Engineer: How does a small helical binder grip a hydrophobic patch bordered by charged side chains? The target is a leucine rich repeat variant from Desulfacinum.

Target sequence: MEDKDPKTGKRDRAPLSVQIQQMTVPERIRLAMFGAKEARTLLMQDSNRVVQLAVLDNPKVTTSEVAAYANSRSVTEDVLRKIAANREWIKLYPIRLALVKNPKTPVGIAVKLVNTLLVQDLKLLSKSKAVSSVVVQAAKRKLSQKQA

Starting binder: MKYLIKAFKIMKKGFESGNMEEYFKDMDELYIELEKEIEEKKGSEEGKELEKEMDKFLELFLEYLKILMKKQ

The predicted pose of the binder on its target:
Amino acid sequence: MEDKDPKTGKRDRAPLSVQIQQMTVPERIRLAMFGAKEARTLLMQDSNRVVQLAVLDNPKVTTSEVAAYANSRSVTEDVLRKIAANREWIKLYPIRLALVKNPKTPVGIAVKLVNTLLVQDLKLLSKSKAVSSVVVQAAKRKLSQKQA
Amino acid sequence: MKYLIKAFKIMKKGFESGNMEEYFKDMDELYIELEKEIEEKKGSEEGKELEKEMDKFLELFLEYLKILMKKQ
């Protein structure tokens, strides 16, 4: 790449995913924080965890996107912790359920969230092979409490 | 160490000026310097320490960028 402004020309002609591959990490962090939905979607798949965290700081990010990120197995544990720490997002049932079902979610966070789940989902979790045994047992305990 | 010290100087300059574009440019140039040194020293203990410094540098970059955004 030359000192001319070739990045502008390349971005105009190449797919965004290719343009992103040519960026430095700070450039990708900026794009995550200020970019549109296509950029946020691609950058949540970025190999750098700080780039992924930056997507969550973008003021345009929607709760539908956050729910999708909470379901993702390609995001880092730090992303899941940051989602779980957000008071507005954690109020939303789809996000709480996504976090509990995600095996990458820290077990302590998942177990706390199990106590907030509906019976239908607790029953599914109690039979799940996709989450830790600690989460499965927490779901079984909560079901027993609801029957008592 | 020396890169985090330089990063703090860039952050101070950016805070005093309020110029986000200058901040982006200065931090990107510092990133490139650090990345180059990491590659030159790849596999050494010094290189491993520089990789840790890179992680902290990127975290500081993100956190200060959030601060600048709040200043409108």
């Amino acid at each position: 790449m030359e000192d001319k402004d070739p990045k502008t020309g390349k971005r105009d002609r190449a797919p965004l995913s290719v343009q992103i591959q040519q960026m430095t990490v700070p450039e990708r962090i900026r794009l995550a924080m200020f970019g549109a939905k296509e950029a946020r979607t691609l950058l949540m798949q970025d190999s750098n965890r700080v780039v992924q965290l930056a997507v969550l700081d973008n003021p345009k990010v929607t709760t539908s996107e956050v729910a999708a990120y909470a379901n993702s197995r390609s995001v880092t544990e730090d992303v899941l912790r940051k989602i779980a720490a957000n008071r507005e997002w954690i109020k939303l049932y789809p996000i709480r359920l996504a976090l509990v079902k995600n095996p990458k979610t820290p077990v302590g966070i998942a177990v706390k969230l199990v106590n907030t789940l509906l019976v239908q989902d607790l029953k599914l979790l109690s039979k799940s092979k996709a989450v830790s045994s600690v989460v499965v047992q927490a779901a079984k305990r909560k079901l027993s409490q609801k029957q008592a | 160490m020396k890169y985090l010290i330089k990063a703090f100087k860039i952050m101070k300059k950016g805070f005093e000026s309020g110029n986000m574009e200058e901040y982006f440019k200065d931090m990107d140039e510092l990133y490139i310097e650090l990345e180059k040194e990491i590659e030159e020293k790849k596999g050494s203990e010094e290189g491993k320490e520089l990789e840790k410094e890179m992680d902290k540098f990127l975290e500081l970059f993100l956190e200060y960028l959030k601060i600048l955004m709040k200043k409108q």

Analyst: It has to cover the greasy surface while suiting the polar rim. Every structure and binding verdict here is computed, not measured.

Engineer: Take the binder's Phe24 to Leu and Leu65 to Pro. The originals touch the target's Arg30 and Met33, respectively.

Analyst: Predicted affinity falls sharply, and no reliable bound arrangement emerges. Proline may disrupt the third helix, but the two swaps can't be separated.

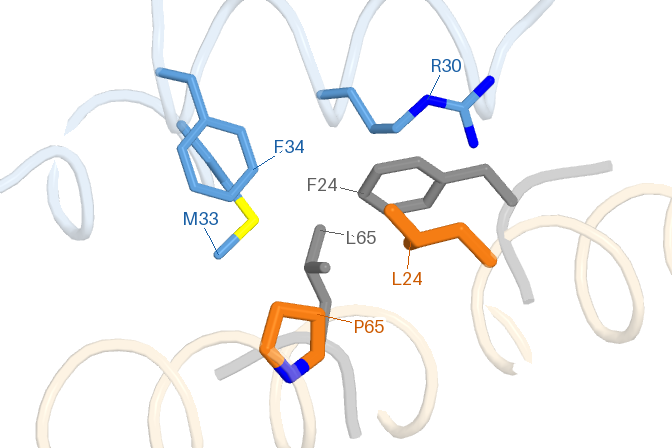
Leu65 to Pro and Phe24 to Leu near target Arg30, Met33 and Phe34, with old side chains gray, new ones orange and target residues blue. In every panel, a dashed line is a polar contact in that particular model; the description keeps to bonds found in a majority of the models.

Engineer: What about Met69 to Val? That methionine lies against the target's Met33, Phe34 and Pro59.

Analyst: Predicted binding is essentially unchanged. Valine reaches only Phe34, so the other contacts seem dispensable.

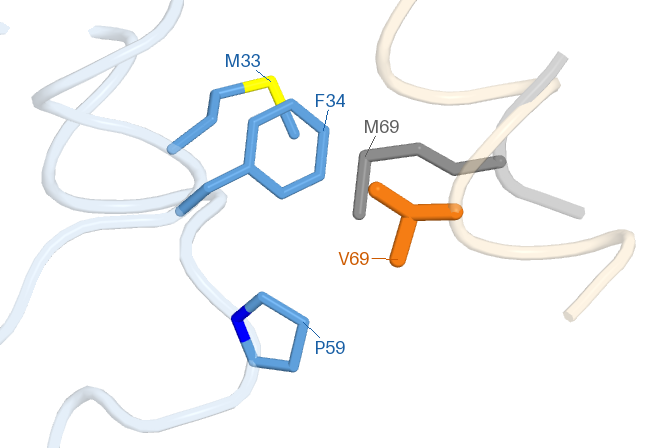
Met69 to Val beside target Met33, Phe34 and Pro59.

Engineer: Now Leu62 to Phe with Lys66 to Arg. Leu62 nestles among the target's Ile29, Met33, Val50, Leu53 and Ala54; Lys66 forms a salt bridge with its Asp57.

Analyst: The modelled interaction gets weaker. Arginine keeps the bridge, while phenylalanine trades Ile29 for Asp57, and the binder's Leu58 loses Ile29 and Val50. The ring may crowd the patch, though it isn't isolated here.

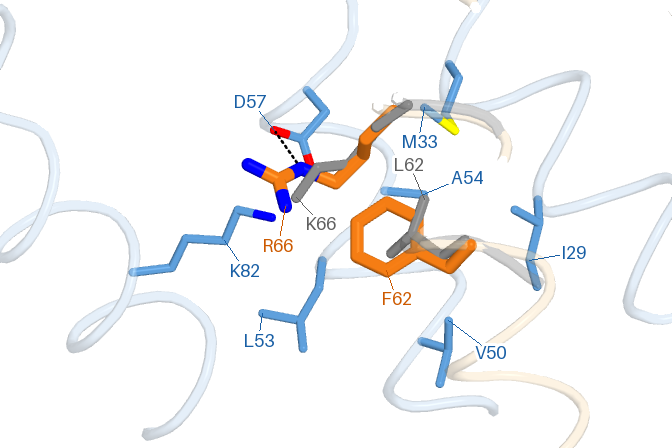
Leu62 to Phe and Lys66 to Arg around target Ile29, Met33, Val50 and Asp57.

Engineer: And Leu58 to Ile? The leucine covers the target's Val25, Pro26, Ile29 and Val50.

Analyst: Predicted affinity falls. Isoleucine misses Ile29, and the binder's Glu59 loses its salt bridge to target Arg49. Branching close to the backbone may fit this helical position poorly.

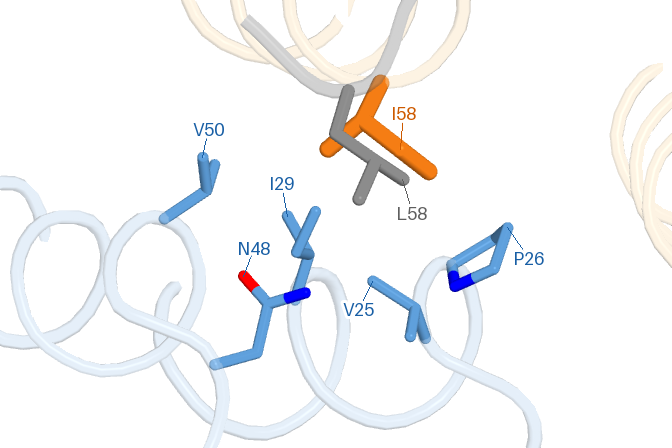
Leu58 to Ile near target Val25, Pro26, Ile29 and Val50.

Engineer: Suppose we swap Leu62 to Pro, in that hydrophobic cluster around the target's Met33 and Val50.

Analyst: Predicted binding is weaker. Of leucine's partners, proline retains only Val50, and neighboring contacts rearrange. It probably leaves the patch underfilled and, lacking a backbone NH, strains the helix.

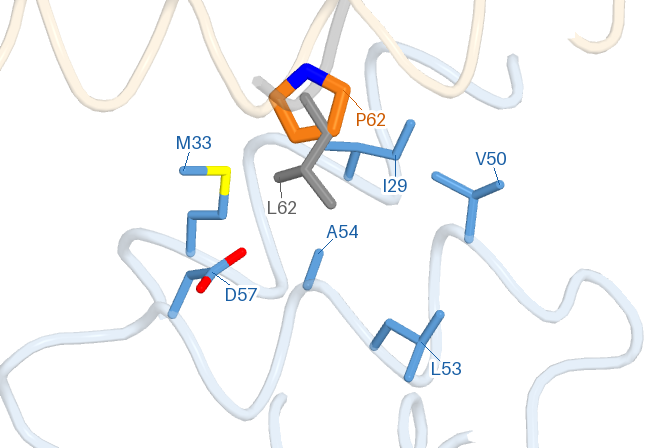
Leu62 to Pro facing target Ile29, Met33, Val50 and Ala54.

Engineer: How about Phe24 to Asp with Leu58 to Tyr? Phe24 rests on target Arg30, and Leu58 spans the surface from Val25 to Val50.

Analyst: The modelled interaction gets much weaker. Aspartate forms a salt bridge with Arg30 and tyrosine hydrogen-bonds to Val50's backbone, but the binder loses its hydrogen bond to target Thr24 and its bridge to Arg49. The new bonds apparently don't compensate for a shifted fit.

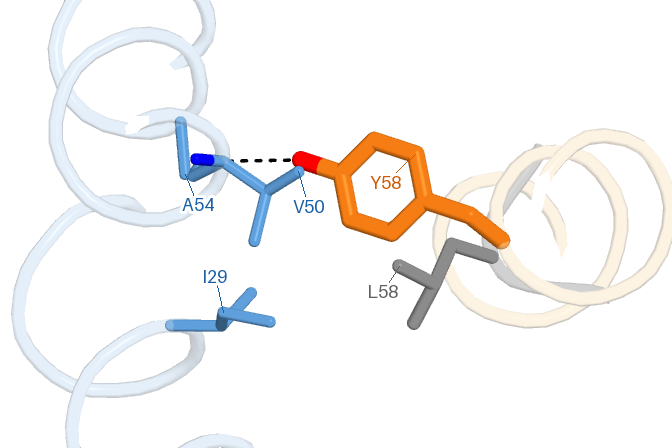
Leu58 to Tyr near target Ile29, Val50 and Ala54, with the old binder superimposed on the new pose.

Engineer: What does Lys66 to Arg do alone? Lysine pairs with the target's Asp57, close to its Lys82.

Analyst: Predicted affinity holds steady. Arginine keeps both the bridge and the like-charged neighbor. That points to Phe62 as the likely problem in the earlier pair.

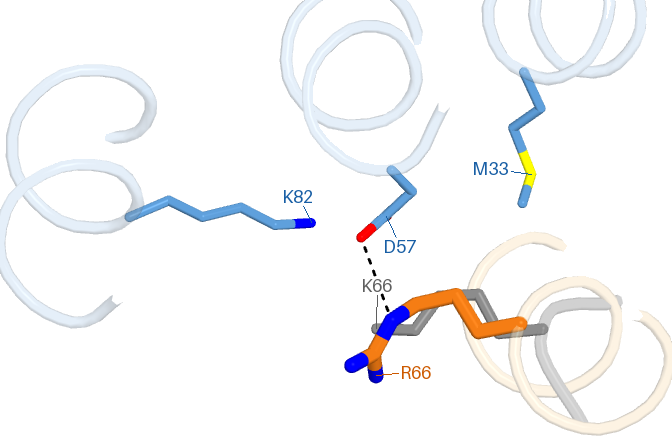
Lys66 to Arg beside target Met33, Asp57 and Lys82.

Engineer: Consider Phe61 to Met with Leu65 to Trp. Phe61 contacts the target's Pro26, Ile29 and Arg30; Leu65 meets its Met33.

Analyst: This variant's predicted binding is weaker. Tryptophan adds Phe34, but methionine keeps only Pro26, and the hydrogen bond to target Thr24 disappears. Lost ring coverage or added bulk could be responsible.

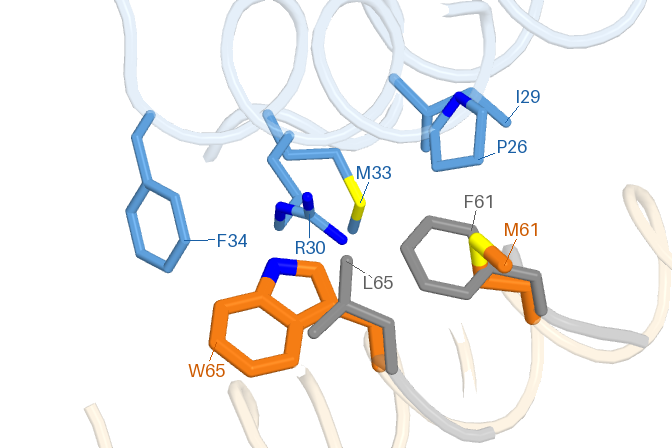
Leu65 to Trp and Phe61 to Met against target Pro26, Ile29, Arg30, Met33 and Phe34.

Engineer: What happens with Leu62 to Gln, where leucine meets target Ile29, Met33 and their nonpolar neighbors?

Analyst: Predicted affinity drops steeply. Glutamine keeps all those partners except Leu53 and hydrogen-bonds to target Asp57. Burying an amide among nonpolar groups probably costs more in lost hydration than that bond repays.

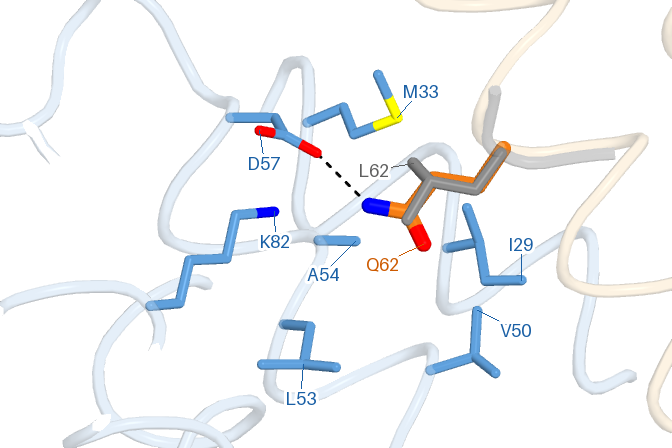
Leu62 to Gln among target Ile29, Met33, Val50, Leu53 and Asp57.

Engineer: Take Asp28 to Tyr with Glu59 to Lys. Asp28 hydrogen-bonds to the target's Thr24 near its Glu27, and Glu59 pairs with its Arg49.

Analyst: The modelled interaction weakens. Tyrosine lies on Pro26 and lysine on Val50, with both polar links gone. Either loss could matter.

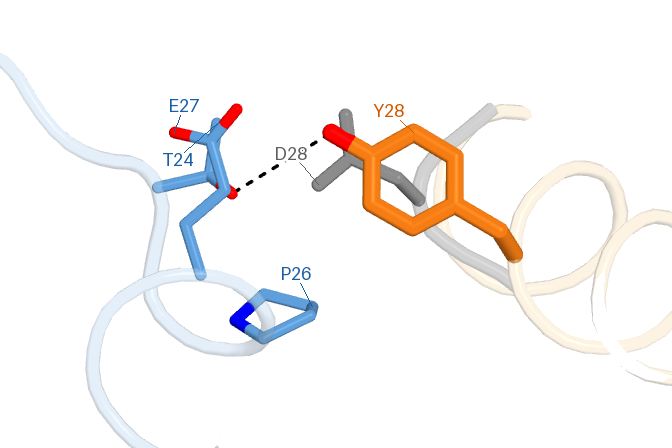
Asp28 to Tyr near target Thr24, Pro26 and Glu27.

Engineer: And Phe24 to Trp with Tyr31 to Leu? Phe24 leans on target Arg30, while Tyr31 covers target Thr24, Val25 and Pro26.

Analyst: Predicted binding is far weaker. Tryptophan only grazes Arg30, leucine keeps just Pro26, and the Thr24 hydrogen bond goes. The original rings may seat the second helix, though their contributions aren't separated.

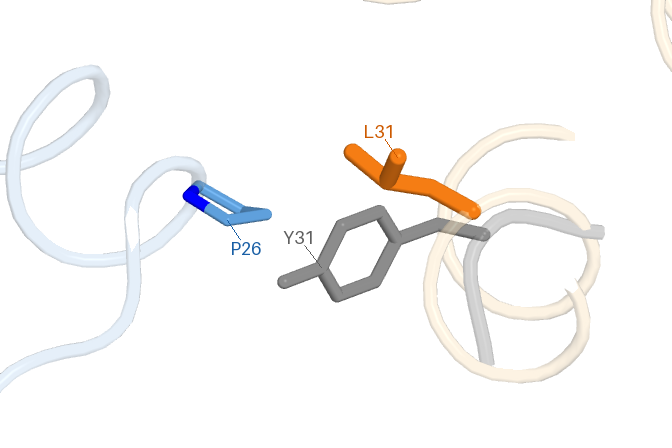
Tyr31 to Leu beside target Pro26, with the old binder overlaid on the new pose.

Engineer: What of Leu58 to Glu with Leu62 to Phe? Both leucines touch the target's Ile29 and Val50.

Analyst: Predicted affinity falls a long way. Glutamate hydrogen-bonds to target Asn48 but retains only Val25 of leucine's partners. Phenylalanine extends to Asp57, whose bridge to binder Lys66 breaks. Charge beside the greasy patch may compound crowding by the ring.

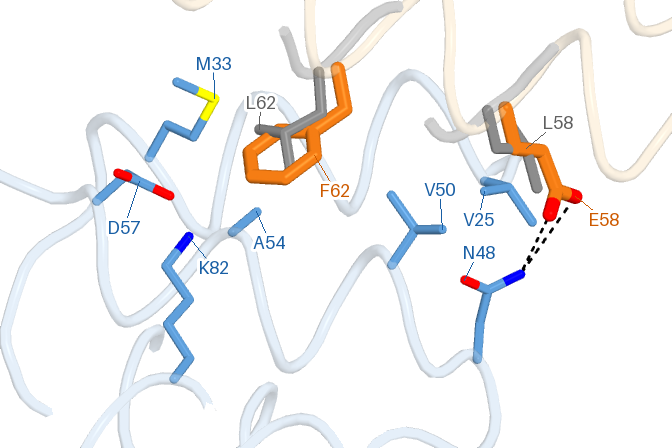
Leu62 to Phe and Leu58 to Glu near target Val25, Asn48, Val50 and Asp57.

Engineer: How does Asp28 to Asn fare? The aspartate bonds to target Thr24, with target Glu27 nearby.

Analyst: The modelled interaction gets stronger, making this the best design so far, in place of the start. Asparagine keeps the hydrogen bond and adds contact with Pro26. It likely relieves repulsion from Glu27 while preserving the shape.

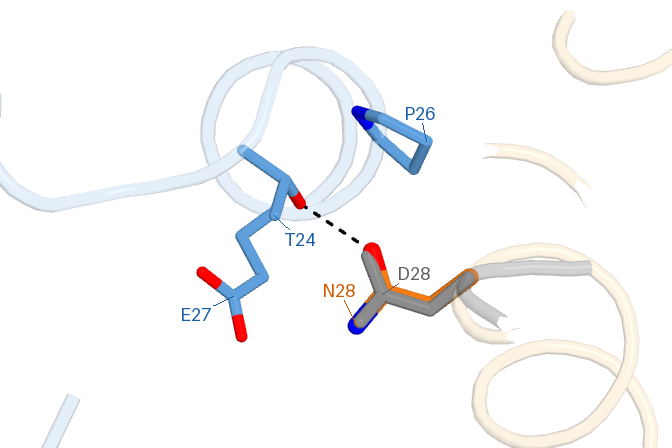
Asp28 to Asn beside target Thr24, Pro26 and Glu27.

Engineer: With Asn28 kept, what about Leu58 to Asn? Leucine now touches the target's Val25, Pro26 and Val50.

Analyst: Predicted binding stays about level, so the swap isn't kept. Asparagine holds Val25 and Val50, while binder Leu62 picks up Ile29. This position seems to tolerate a small neutral polar group.

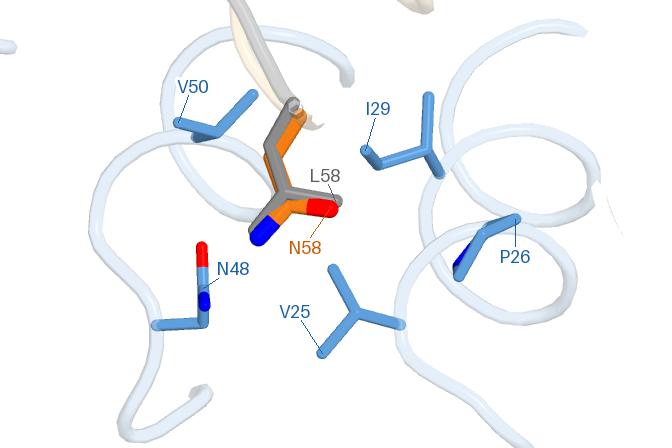
Leu58 to Asn near target Val25, Pro26, Ile29 and Val50.

Engineer: And Met69 to Val in this background? Methionine still reaches target Met33, Phe34 and Pro59.

Analyst: Again, predicted affinity hardly moves, and Met69 stays. Valine touches Phe34 alone, suggesting this edge is forgiving.

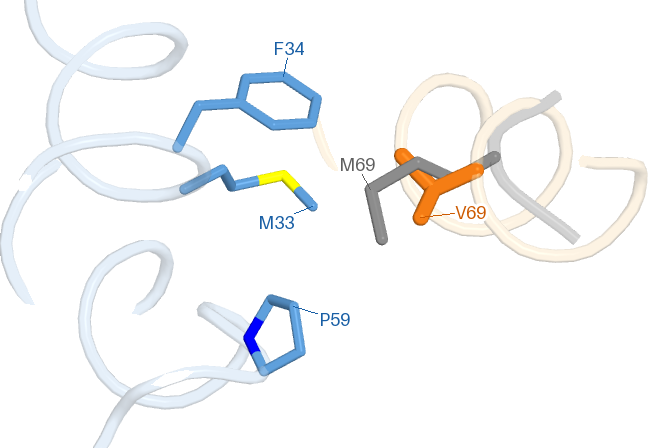
Met69 to Val facing target Met33, Phe34 and Pro59.

Engineer: Now Met27 to Leu with Leu58 to Asn. Met27 has no consistent target contact; Leu58 meets target Val25, Pro26 and Val50.

Analyst: Predicted affinity rises, and both swaps join the best design so far. Asn58 touches Val25, Ile29 and Val50, and binder Asn28 gains a hydrogen bond to target Glu27, although the Asp57 salt bridge is lost. Asn58 without Leu27 makes little difference, so Leu27 or the combination seems responsible. Leu27 has no consistent target contact either; it might adjust the binder's internal packing.

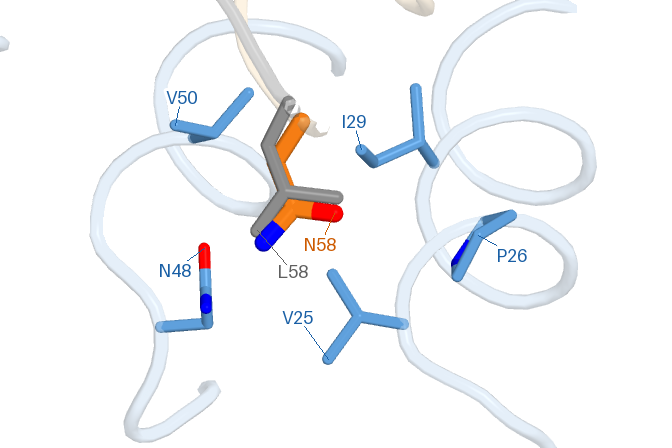
Leu58 to Asn among target Val25, Pro26, Ile29, Asn48 and Val50.

Engineer: From there, Asn58 to His? Asparagine sits against the target's Val25, Ile29 and Val50.

Analyst: The modelled interaction is about as strong, so Asn58 remains. Histidine gives up Ile29 and hydrogen-bonds to target Asn48, perhaps an even trade.

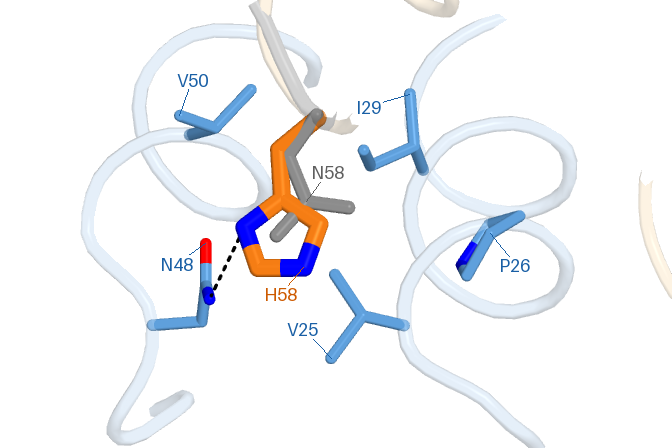
Asn58 to His near target Val25, Ile29, Asn48 and Val50.

Engineer: What about Glu21 to Pro with Asn58 to Gln? Glu21 just brushes target Arg30, and Asn58 has those same nonpolar partners.

Analyst: Predicted binding is much weaker. Proline makes no lasting contact, and binder Leu62 and Lys66 lose Ile29 and Met33, respectively. Glutamine's contacts match histidine's, so proline disturbing the second helix is plausible, but unproven.

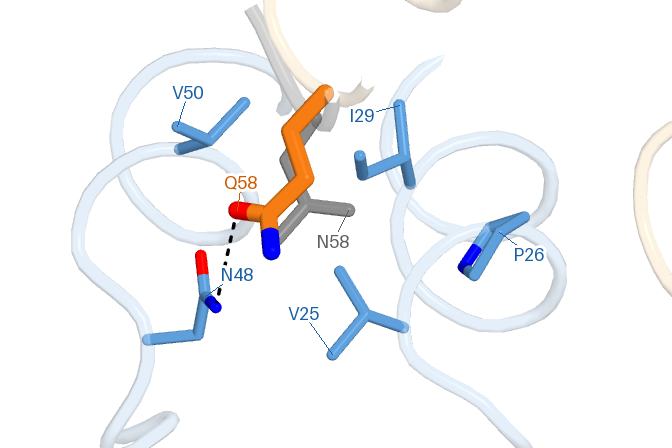
Asn58 to Gln near target Val25, Ile29, Asn48 and Val50.

Engineer: Which design comes out best overall?

Analyst: The one carrying Met27 to Leu, Asp28 to Asn and Leu58 to Asn. Its predicted binding is stronger than the start's, with a confidently modelled interface.

Final binder: MKYLIKAFKIMKKGFESGNMEEYFKDLNELYIELEKEIEEKKGSEEGKELEKEMDKFNELFLEYLKILMKKQ

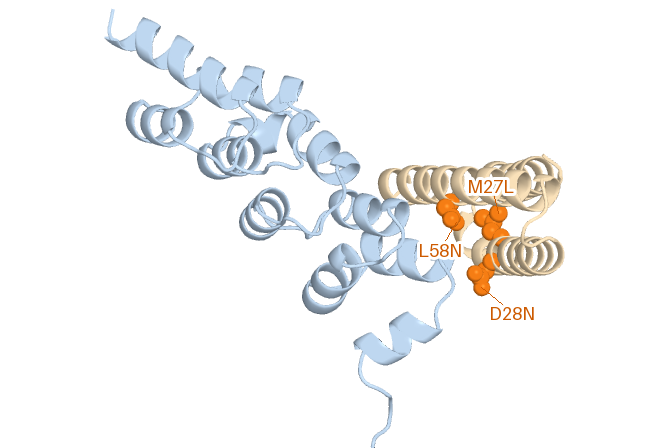
The whole final complex, with the target pale blue, the binder pale orange and side chains that differ from the start as orange spheres.

Engineer: So what does this target want from a binder?

Analyst: The predictions favor leucine at binder position 62, against the target's Ile29, Met33, Val50 and Ala54. At 28 they favor a neutral amide that hydrogen-bonds to target Thr24 and Glu27. Position 58 accepts leucine, asparagine or histidine, with Asn58 and Leu27 favored together. Position 66 takes lysine or arginine, and 69 methionine or valine.

They also support keeping the binder's Phe24, Tyr31, Phe61 and Leu65 over the surface from target Thr24 to Met33, and Glu59 opposite target Arg49, though that evidence comes from paired swaps. They disfavor proline in these helices, glutamine and probably phenylalanine at 62, isoleucine at 58, and negative charge beside the target's Glu27.